Shaping a minibinder against a Peptacetobacter toxin

The target, a putative toxin component of a Peptacetobacter toxin-antitoxin system, poses a problem of mixed chemistry. Its site lays nonpolar side chains along a few strands, with charged and polar groups among and around them. A helical binder of 71 residues has to cover the oily surface while accommodating neighbors that are costly to take out of water. Every structure and binding effect here is a computed prediction, presumably a reasonable guess, and none has been measured.

Target sequence: MDVKEYVSIIKKKANTDDVFELVDYFNINVIETDLGSSTLGMYRYIKRNKFIFLNNDLEHYQKKFVLAHELGHAILHSDLNCFFLEKKTLYLKNKFEIEANKFAVELLVSDDDLKELEGYTIEQMSAILNIPSDLLKYKFK

Starting binder: MTREEMREKLSKKLSNEEKRIRFIKRAAKRPSELFLVVIAYLDGEITIDEAFAILEANEELMEQFKSILEQ

Predicted complex (target, then binder):
């Protein structure tokens, strides 16, 4: 099942497209904390509990995207030990990050949003939607 | 406080789901250097002895760790 289909299913199951409501629906512990200067967020699975940590210095619009990205890990990669996979290969880590980014973009940007912006450049859409242009490209291939 | 005493107190703080979540929230209120060591241990990235070695190299972090063990 591809990422776009998963996003559609979970929105319908939870009856919401709001990422803050989705994390509550899935019983994910969201904690804002100081993660240092190089980490925006992280997902951890600790003793059968799901945690998303958000760096507390994020701008509000960044928080929404970072939370959606980490929710992607919680949904698509929930049974995987990310520490174990990082020891195996860099390729597998990159694949999971790509999937989490695609999850976040599909969650935050609907096909109807794109129809309303028909005719705009990707850079213009990026500014309007507050999504990095490199990530918006996932909607167009 | 010895490593054995710390290990015992930590084991008690992590003994059930409610206590683990509470401990993580307390660690999350501390500087990122301590919080990230705690999460690395809980996540299985480092062993308890590796975590103690990191904390023993920084007296301020060790004092903050002992503080959350006493809460």
């Amino acid at each position: 099942m591809d990422v776009k289909e998963y996003v559609s299913i979970i929105k319908k199951k939870a009856n919401t497209d709001d990422v803050f409501e989705l994390v509550d629906y899935f019983n994910i512990n969201v904690i804002e904390t100081d993660l240092g200067s190089s980490t925006l967020g992280m997902y951890r699975y600790i003793k059968r509990n799901k945690f998303i940590f958000l760096n507390n210095d994020l701008e509000h619009y960044q928080k929404k995207f970072v939370l959606a990205h980490e929710l992607g890990h919680a949904i698509l990669h929930s049974d995987l030990n990310c520490f174990f996979l990082e020891k195996k290969t860099l390729y597998l880590k990159n694949k999971f990050e790509i999937e989490a980014n695609k999850f976040a973009v599909e969650l935050l940007v609907s096909d109807d949003d794109l129809k309303e912006l028909e005719g705009y450049t990707i850079e213009q859409m990026s500014a309007i939607l507050n999504i990095p242009s490199d990530l918006l490209k996932y909607k167009f291939k | 406080m010895t490593r054995e005493e710390m290990r015992e107190k930590l084991s008690k703080k992590l003994s059930n789901e409610e206590k683990r979540i509470r401990f993580i929230k307390r660690a999350a209120k501390r500087p990122s250097e301590l919080f990230l060591v705690v999460i690395a241990y809980l996540d299985g990235e480092i062993t308890i002895d590796e975590a103690f070695a990191i904390l023993e190299a920084n007296e301020e972090l060790m004092e903050q760790f002992k503080s959350i063990l006493e809460q």

Mutations are always in the binder, and each mutant is compared with the parent sequence, the best design up to that point.

Problem. Binder I21, in helix 2, rests on target F51, while L36, in helix 3, only grazes target L35 and M42. What happens with I21G and L36V?

Solution. The pair is predicted to destabilize the complex severely, and no reliable pose emerges. Glycine removes a nonpolar contact and tends to loosen helices, making it the likelier cause, though the two mutations are not separated.

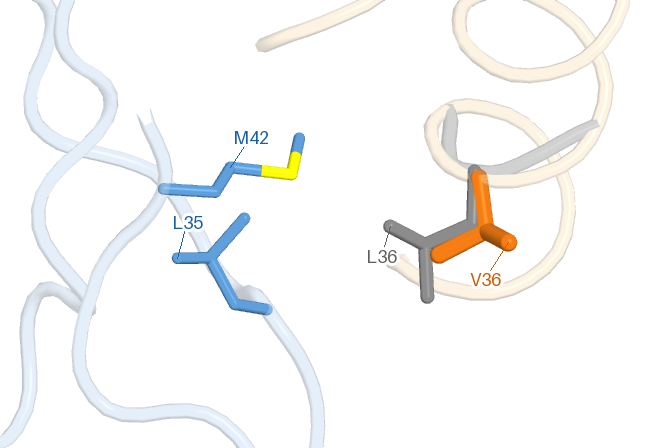
L36V is overlaid on the parent's pose near target L35 and M42, with the old side chain gray, the new one orange and target residues blue. Dashes in these pictures mark polar contacts in a single prediction; a bond that most other predictions lack is treated as absent in the text.

Problem. Binder E17, in helix 2, touches and hydrogen-bonds to target N49, and loop residue E45 lies against target F83. How do E17L and E45D fare?

Solution. This mutant scores far below the parent, with its placement uncertain. Leucine's side chain cannot hydrogen-bond, and the shorter aspartate may fall short of target F83. Either could matter.

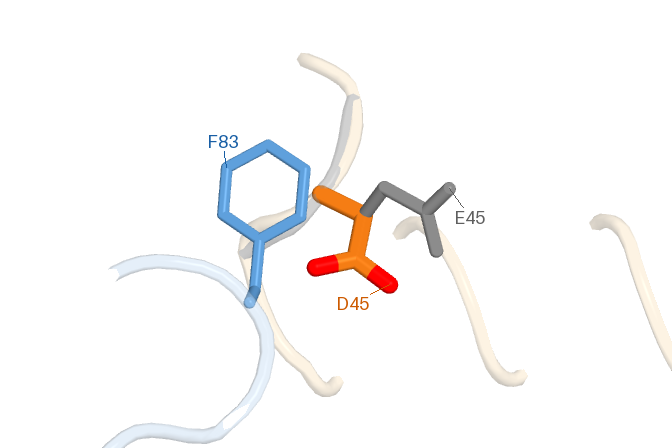
E45D is overlaid on the parent's pose beside target F83.

Problem. Binder S32, in helix 3, sits against target D34 and L35. What does S32R do?

Solution. It is predicted to strengthen binding, and the mutant becomes the parent. Arginine keeps both contacts, reaches target G36 and forms a salt bridge with target D34. Nearby, binder I21 gains target N29, while binder F35 and I39 lose target L35 and M42, respectively. Pairing with the acidic loop probably outweighs those losses.

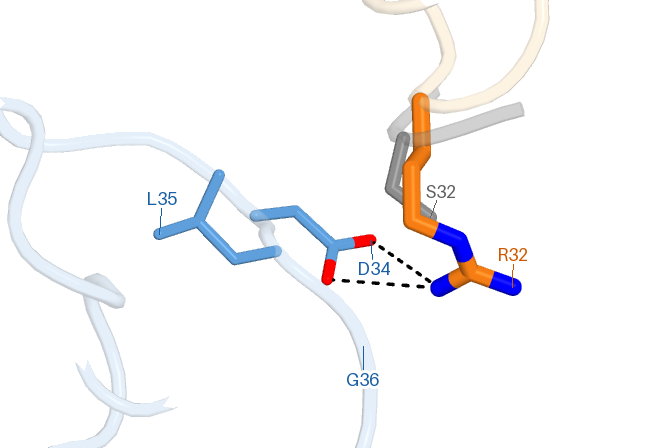
S32R is shown with target D34, L35 and G36.

Problem. Binder E17 still hydrogen-bonds to target N49, and E45 still meets target F83. What if E17L comes with E45P?

Solution. The mutant ranks far worse and cannot be placed with confidence. Proline may strain the loop, but E17L is common to both mutants at these positions, which casts suspicion on losing the polar group at 17.

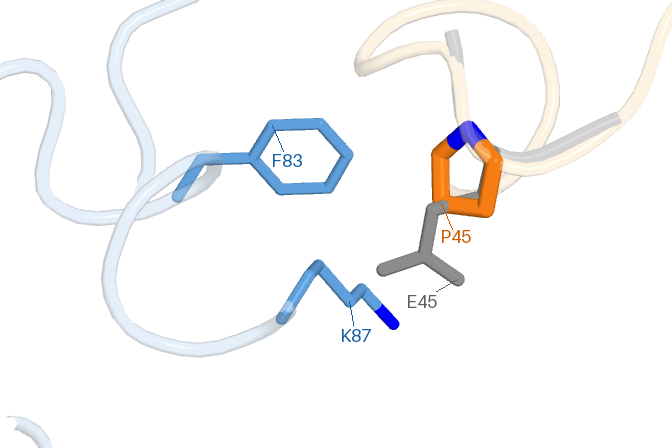
E45P is overlaid on the parent's pose near target F83 and K87.

Problem. Binder L42, in helix 3, leans on target I46. What follows from L42Y?

Solution. This single mutation is predicted to impair binding greatly. Tyrosine still touches target I46, so the contacts do not explain the drop. Perhaps its large ring and hydroxyl fit poorly where leucine sits.

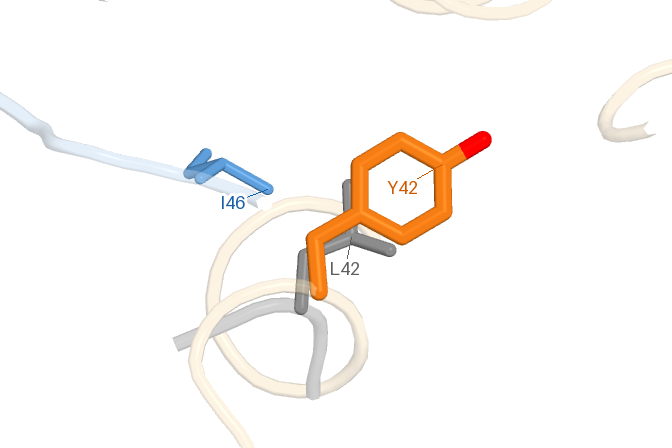
L42Y is shown beside target I46.

Problem. Consider E17Q and E45K, again at the binder residues touching target N49 and F83. How do an amide and a reversed charge compare with the parent?

Solution. They score below it. Binder Q17 stays against target N49 without the hydrogen bond, and K45 trades target F83 for a salt bridge with target E86. The new ion pair apparently fails to repay what is lost.

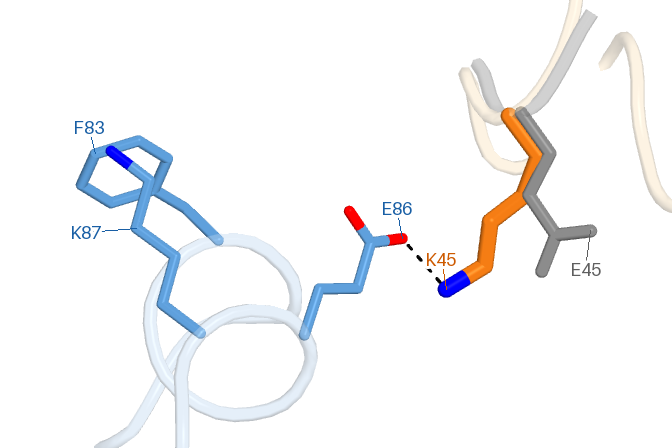
E45K is shown with target F83, E86 and K87.

Problem. Binder F35, in helix 3, covers target T33, M42 and F53. What is the effect of F35E?

Solution. Binding is predicted to weaken sharply, and the model finds no convincing pose. Glutamate would bring a charge onto a largely nonpolar patch and give up the ring that covers it.

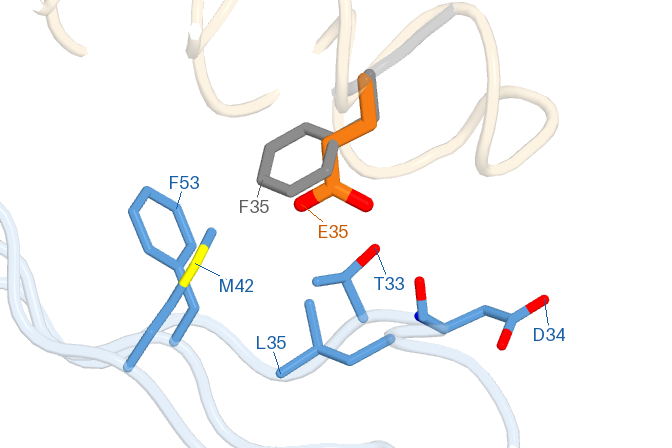
F35E is overlaid on the parent's pose among target T33, D34, L35, M42 and F53.

Problem. In helix 2, binder E17 meets target N49 and K25 lies on target I31. E17D and K25R both preserve charge; do they make a difference?

Solution. Together they are predicted to stabilize the complex, and both are carried forward. Binder D17 forms a salt bridge with target R48 and still touches target N49, though without the hydrogen bond. Binder R25 stays on target I31, and I21 now also reaches target N49. The shorter acid may be better placed, but its share of the gain is not isolated.

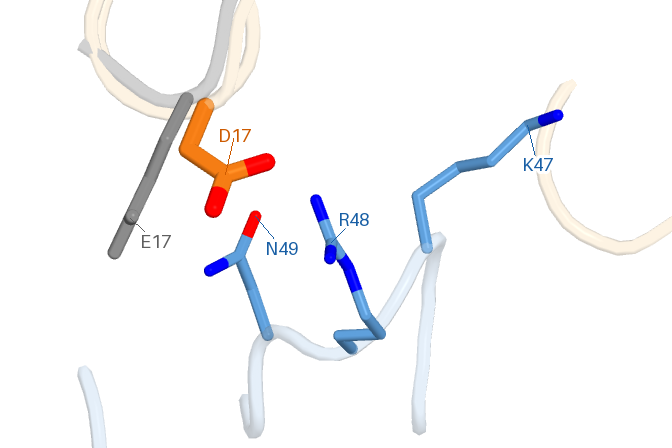
E17D is shown with target K47, R48 and N49.

Problem. Binder R20, in helix 2, touches target K47 and hydrogen-bonds to target N49, while R25 rests on target I31. What comes of R20Y and R25E?

Solution. The mutant ranks about level, so the parent stays. Binder Y20 contacts target K47, N49 and F51, and hydrogen-bonds to N49 and to the backbone of target I46, R48 and N49. Binder E25 keeps target I31, and I24 gains target I46. A gain at 20 might offset a loss at 25, or the extra bonds may merely replace bonds to water.

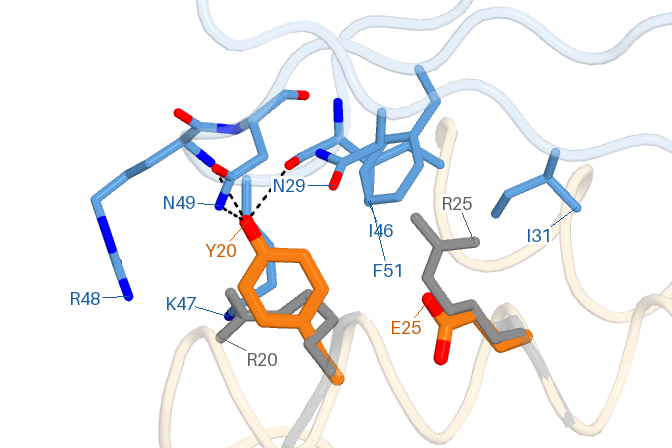
R20Y and R25E are shown with target N29, I31, I46, K47, R48, N49 and F51.

Problem. Binder R25 has target I31 as its partner. How does R25Y alone perform?

Solution. It ranks worse, although tyrosine also lies on target I31. The contacts leave this unexplained; lysine, arginine and glutamate may simply adapt to the spot better than a rigid ring.

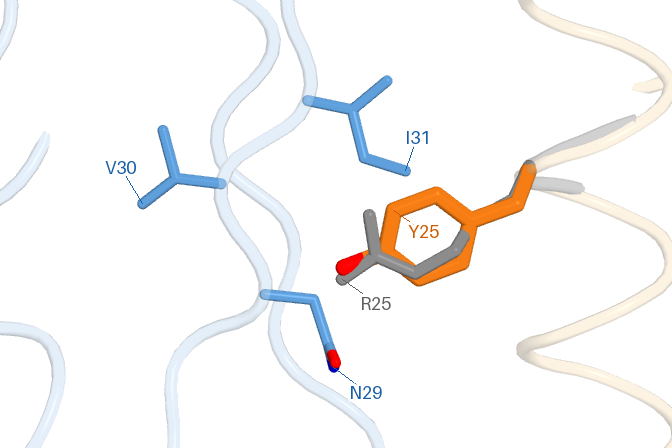
R25Y is shown with target N29, V30 and I31.

Problem. Binder D17 pairs with target R48 and touches N49, and D43, in helix 3, pairs with target R44. What do D17H and D43Y bring?

Solution. They are predicted to destabilize the complex greatly. Binder H17 hydrogen-bonds to target N49, while Y43 touches target R44, C82 and F83 and bonds to the F83 backbone. Both salt bridges vanish, however, suggesting that the added contacts are a poor substitute for charge pairing.

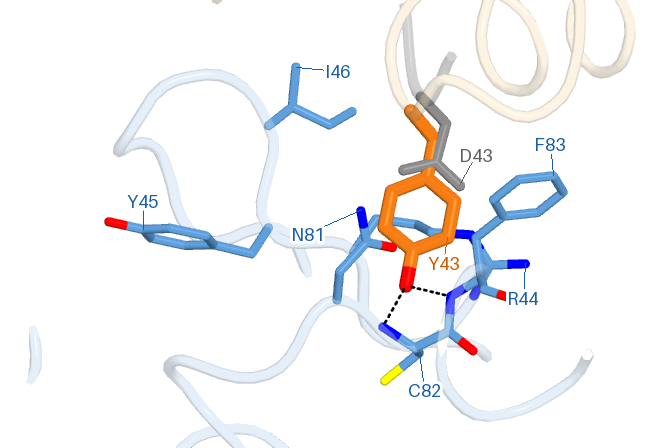
D43Y is shown with target R44, Y45, I46, N81, C82 and F83.

Problem. Binder R32 spans target D34, L35 and G36, and I39, in helix 3, touches target F53. Where do R32E and I39L leave the design?

Solution. It scores far below the parent. Binder L39 adds target M42, which F35 loses, and E32 sets a negative charge close to target D34. Repulsion in place of a salt bridge is the likely cause, although I39L may contribute.

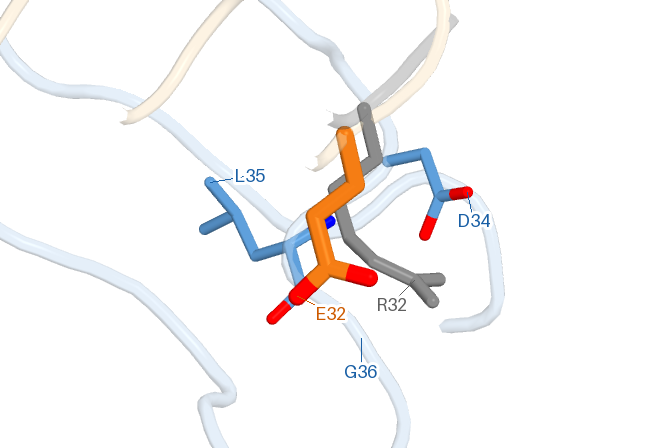
R32E is shown with target D34, L35 and G36.

Problem. Binder D17 and R32 form salt bridges with target R48 and D34, respectively. What happens when D17Y and R32W put rings there?

Solution. Binding is predicted to weaken drastically, with no dependable pose. Neither ring carries a charge to pair, and their bulk may also crowd the target's loops.

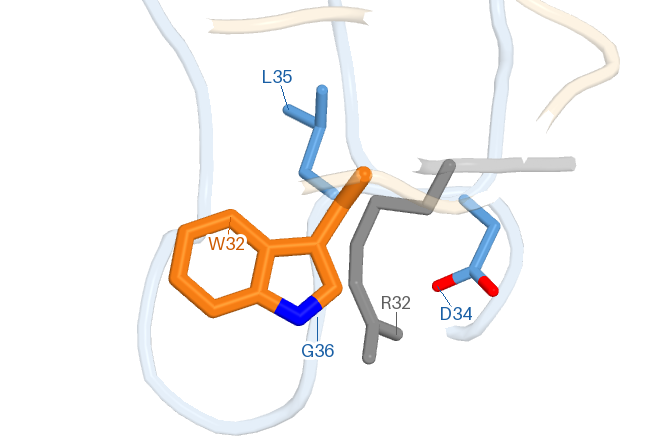
R32W is overlaid on the parent's pose near target D34, L35 and G36.

Problem. Binder I21 touches target N29, N49 and F51, and R32 pairs with target D34. How do I21L and R32Q rank?

Solution. They rank worse. Binder L21 keeps only target F51, and Q32 touches target D34 and hydrogen-bonds to the G36 backbone. The salt bridges from binder positions 17 and 32 both disappear, so altered shape and lost charge pairing could each play a part.

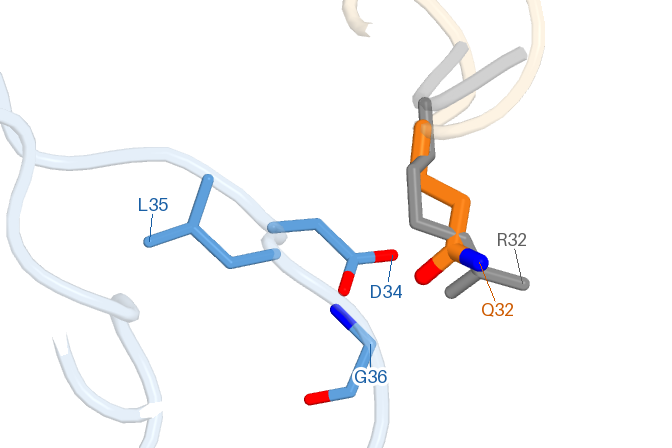
R32Q is shown with target D34, L35 and G36.

Problem. Binder D17 again starts beside target R48 and N49, and R32 along target D34, L35 and G36. What about the small polar pair D17T and R32N?

Solution. This combination is predicted to impair binding severely. Binder T17 scarcely reaches target N49, and N32 touches target D34 and L35 without an ion pair. Polarity alone seems insufficient for at least one of these positions.

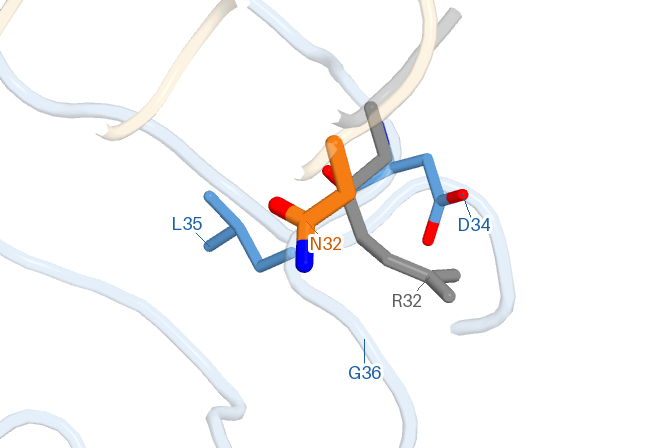
R32N is shown with target D34, L35 and G36.

Problem. Binder R25 lies on target I31, and F35 on target T33, M42 and F53. What is the result of R25K and F35Y?

Solution. The mutant scores far below the parent and has no trustworthy pose. Lysine served at 25 in earlier parents, so suspicion falls on tyrosine, whose hydroxyl may find neither room nor a partner.

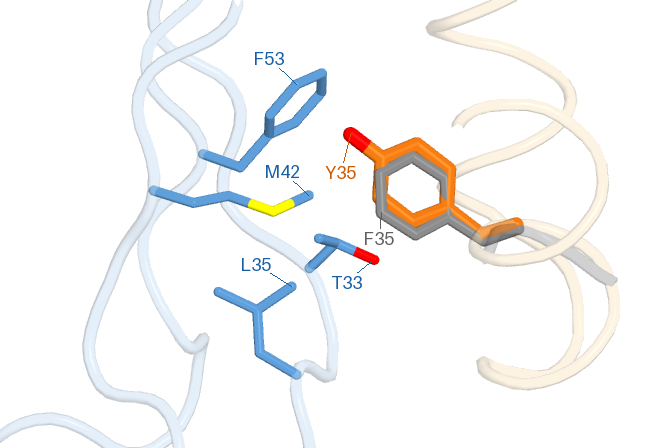
F35Y is overlaid on the parent's pose among target T33, L35, M42 and F53.

Problem. Binder R20 touches target K47 and hydrogen-bonds to target N49, while L36 has no persistent target contact. What do R20L and L36M do?

Solution. They are predicted to strengthen binding, and both are kept. Binder L20 nestles against target I46, K47, N49 and F51, while M36 just brushes target M42. Binder L14 gains target K47, I24 gains target I46, and D17 exchanges its salt bridge for a hydrogen bond to target N49. Wider nonpolar packing, without arginine's charge near target K47, plausibly helps. Yet Y20 made similar contacts in a mutant with no net gain, and neither new mutation is tested alone.

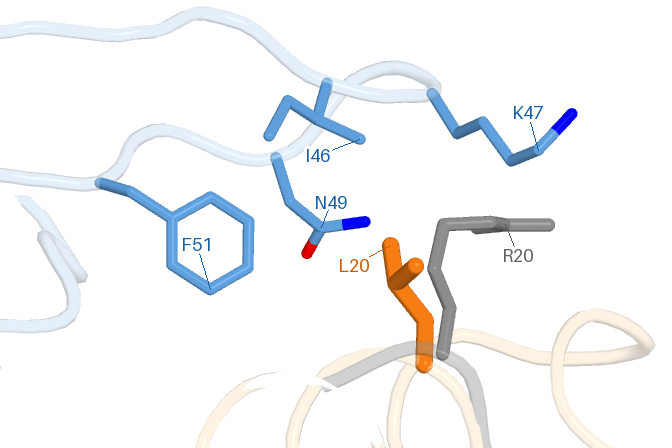
R20L is shown with target I46, K47, N49 and F51.

This mutant is the best overall. Carrying E17D, R20L, K25R, S32R and L36M, it ranks far better than the start, and its interface is predicted with confidence.

Final binder: MTREEMREKLSKKLSNDEKLIRFIRRAAKRPRELFMVVIAYLDGEITIDEAFAILEANEELMEQFKSILEQ

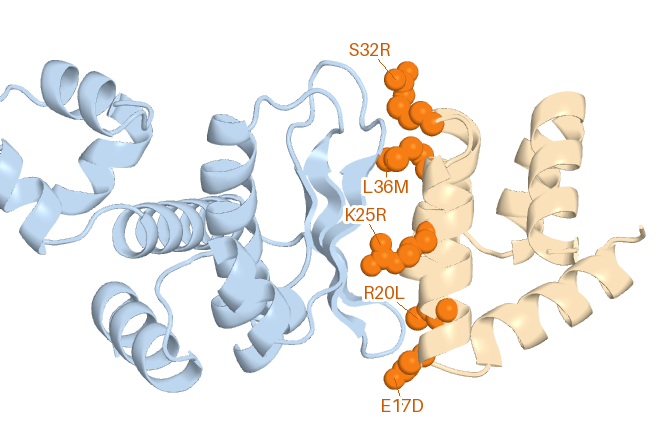
The final complex shows the target in pale blue, the binder in pale orange and the side chains that differ from the start as orange spheres.

The predictions favor a nonpolar center: binder L20, I21 and I24 around target F51, F35 and I39 on target F53, and L42 against target I46. Binder I24 and the backbone hydrogen bond from A28 to target T33 persist but are never tested by mutation.

Around that center, they favor arginine at binder 32 facing target D34, aspartate at 43 facing target R44, an acid at 17 near target N49, and a flexible side chain such as arginine at 25 over target I31. They disfavor glutamate at 35 and tyrosine at 25 or 42. On the weaker evidence of paired mutations, they also disfavor glycine at 21, tyrosine at 35, an acid at 32 and uncharged replacements at 17, 32 or 43.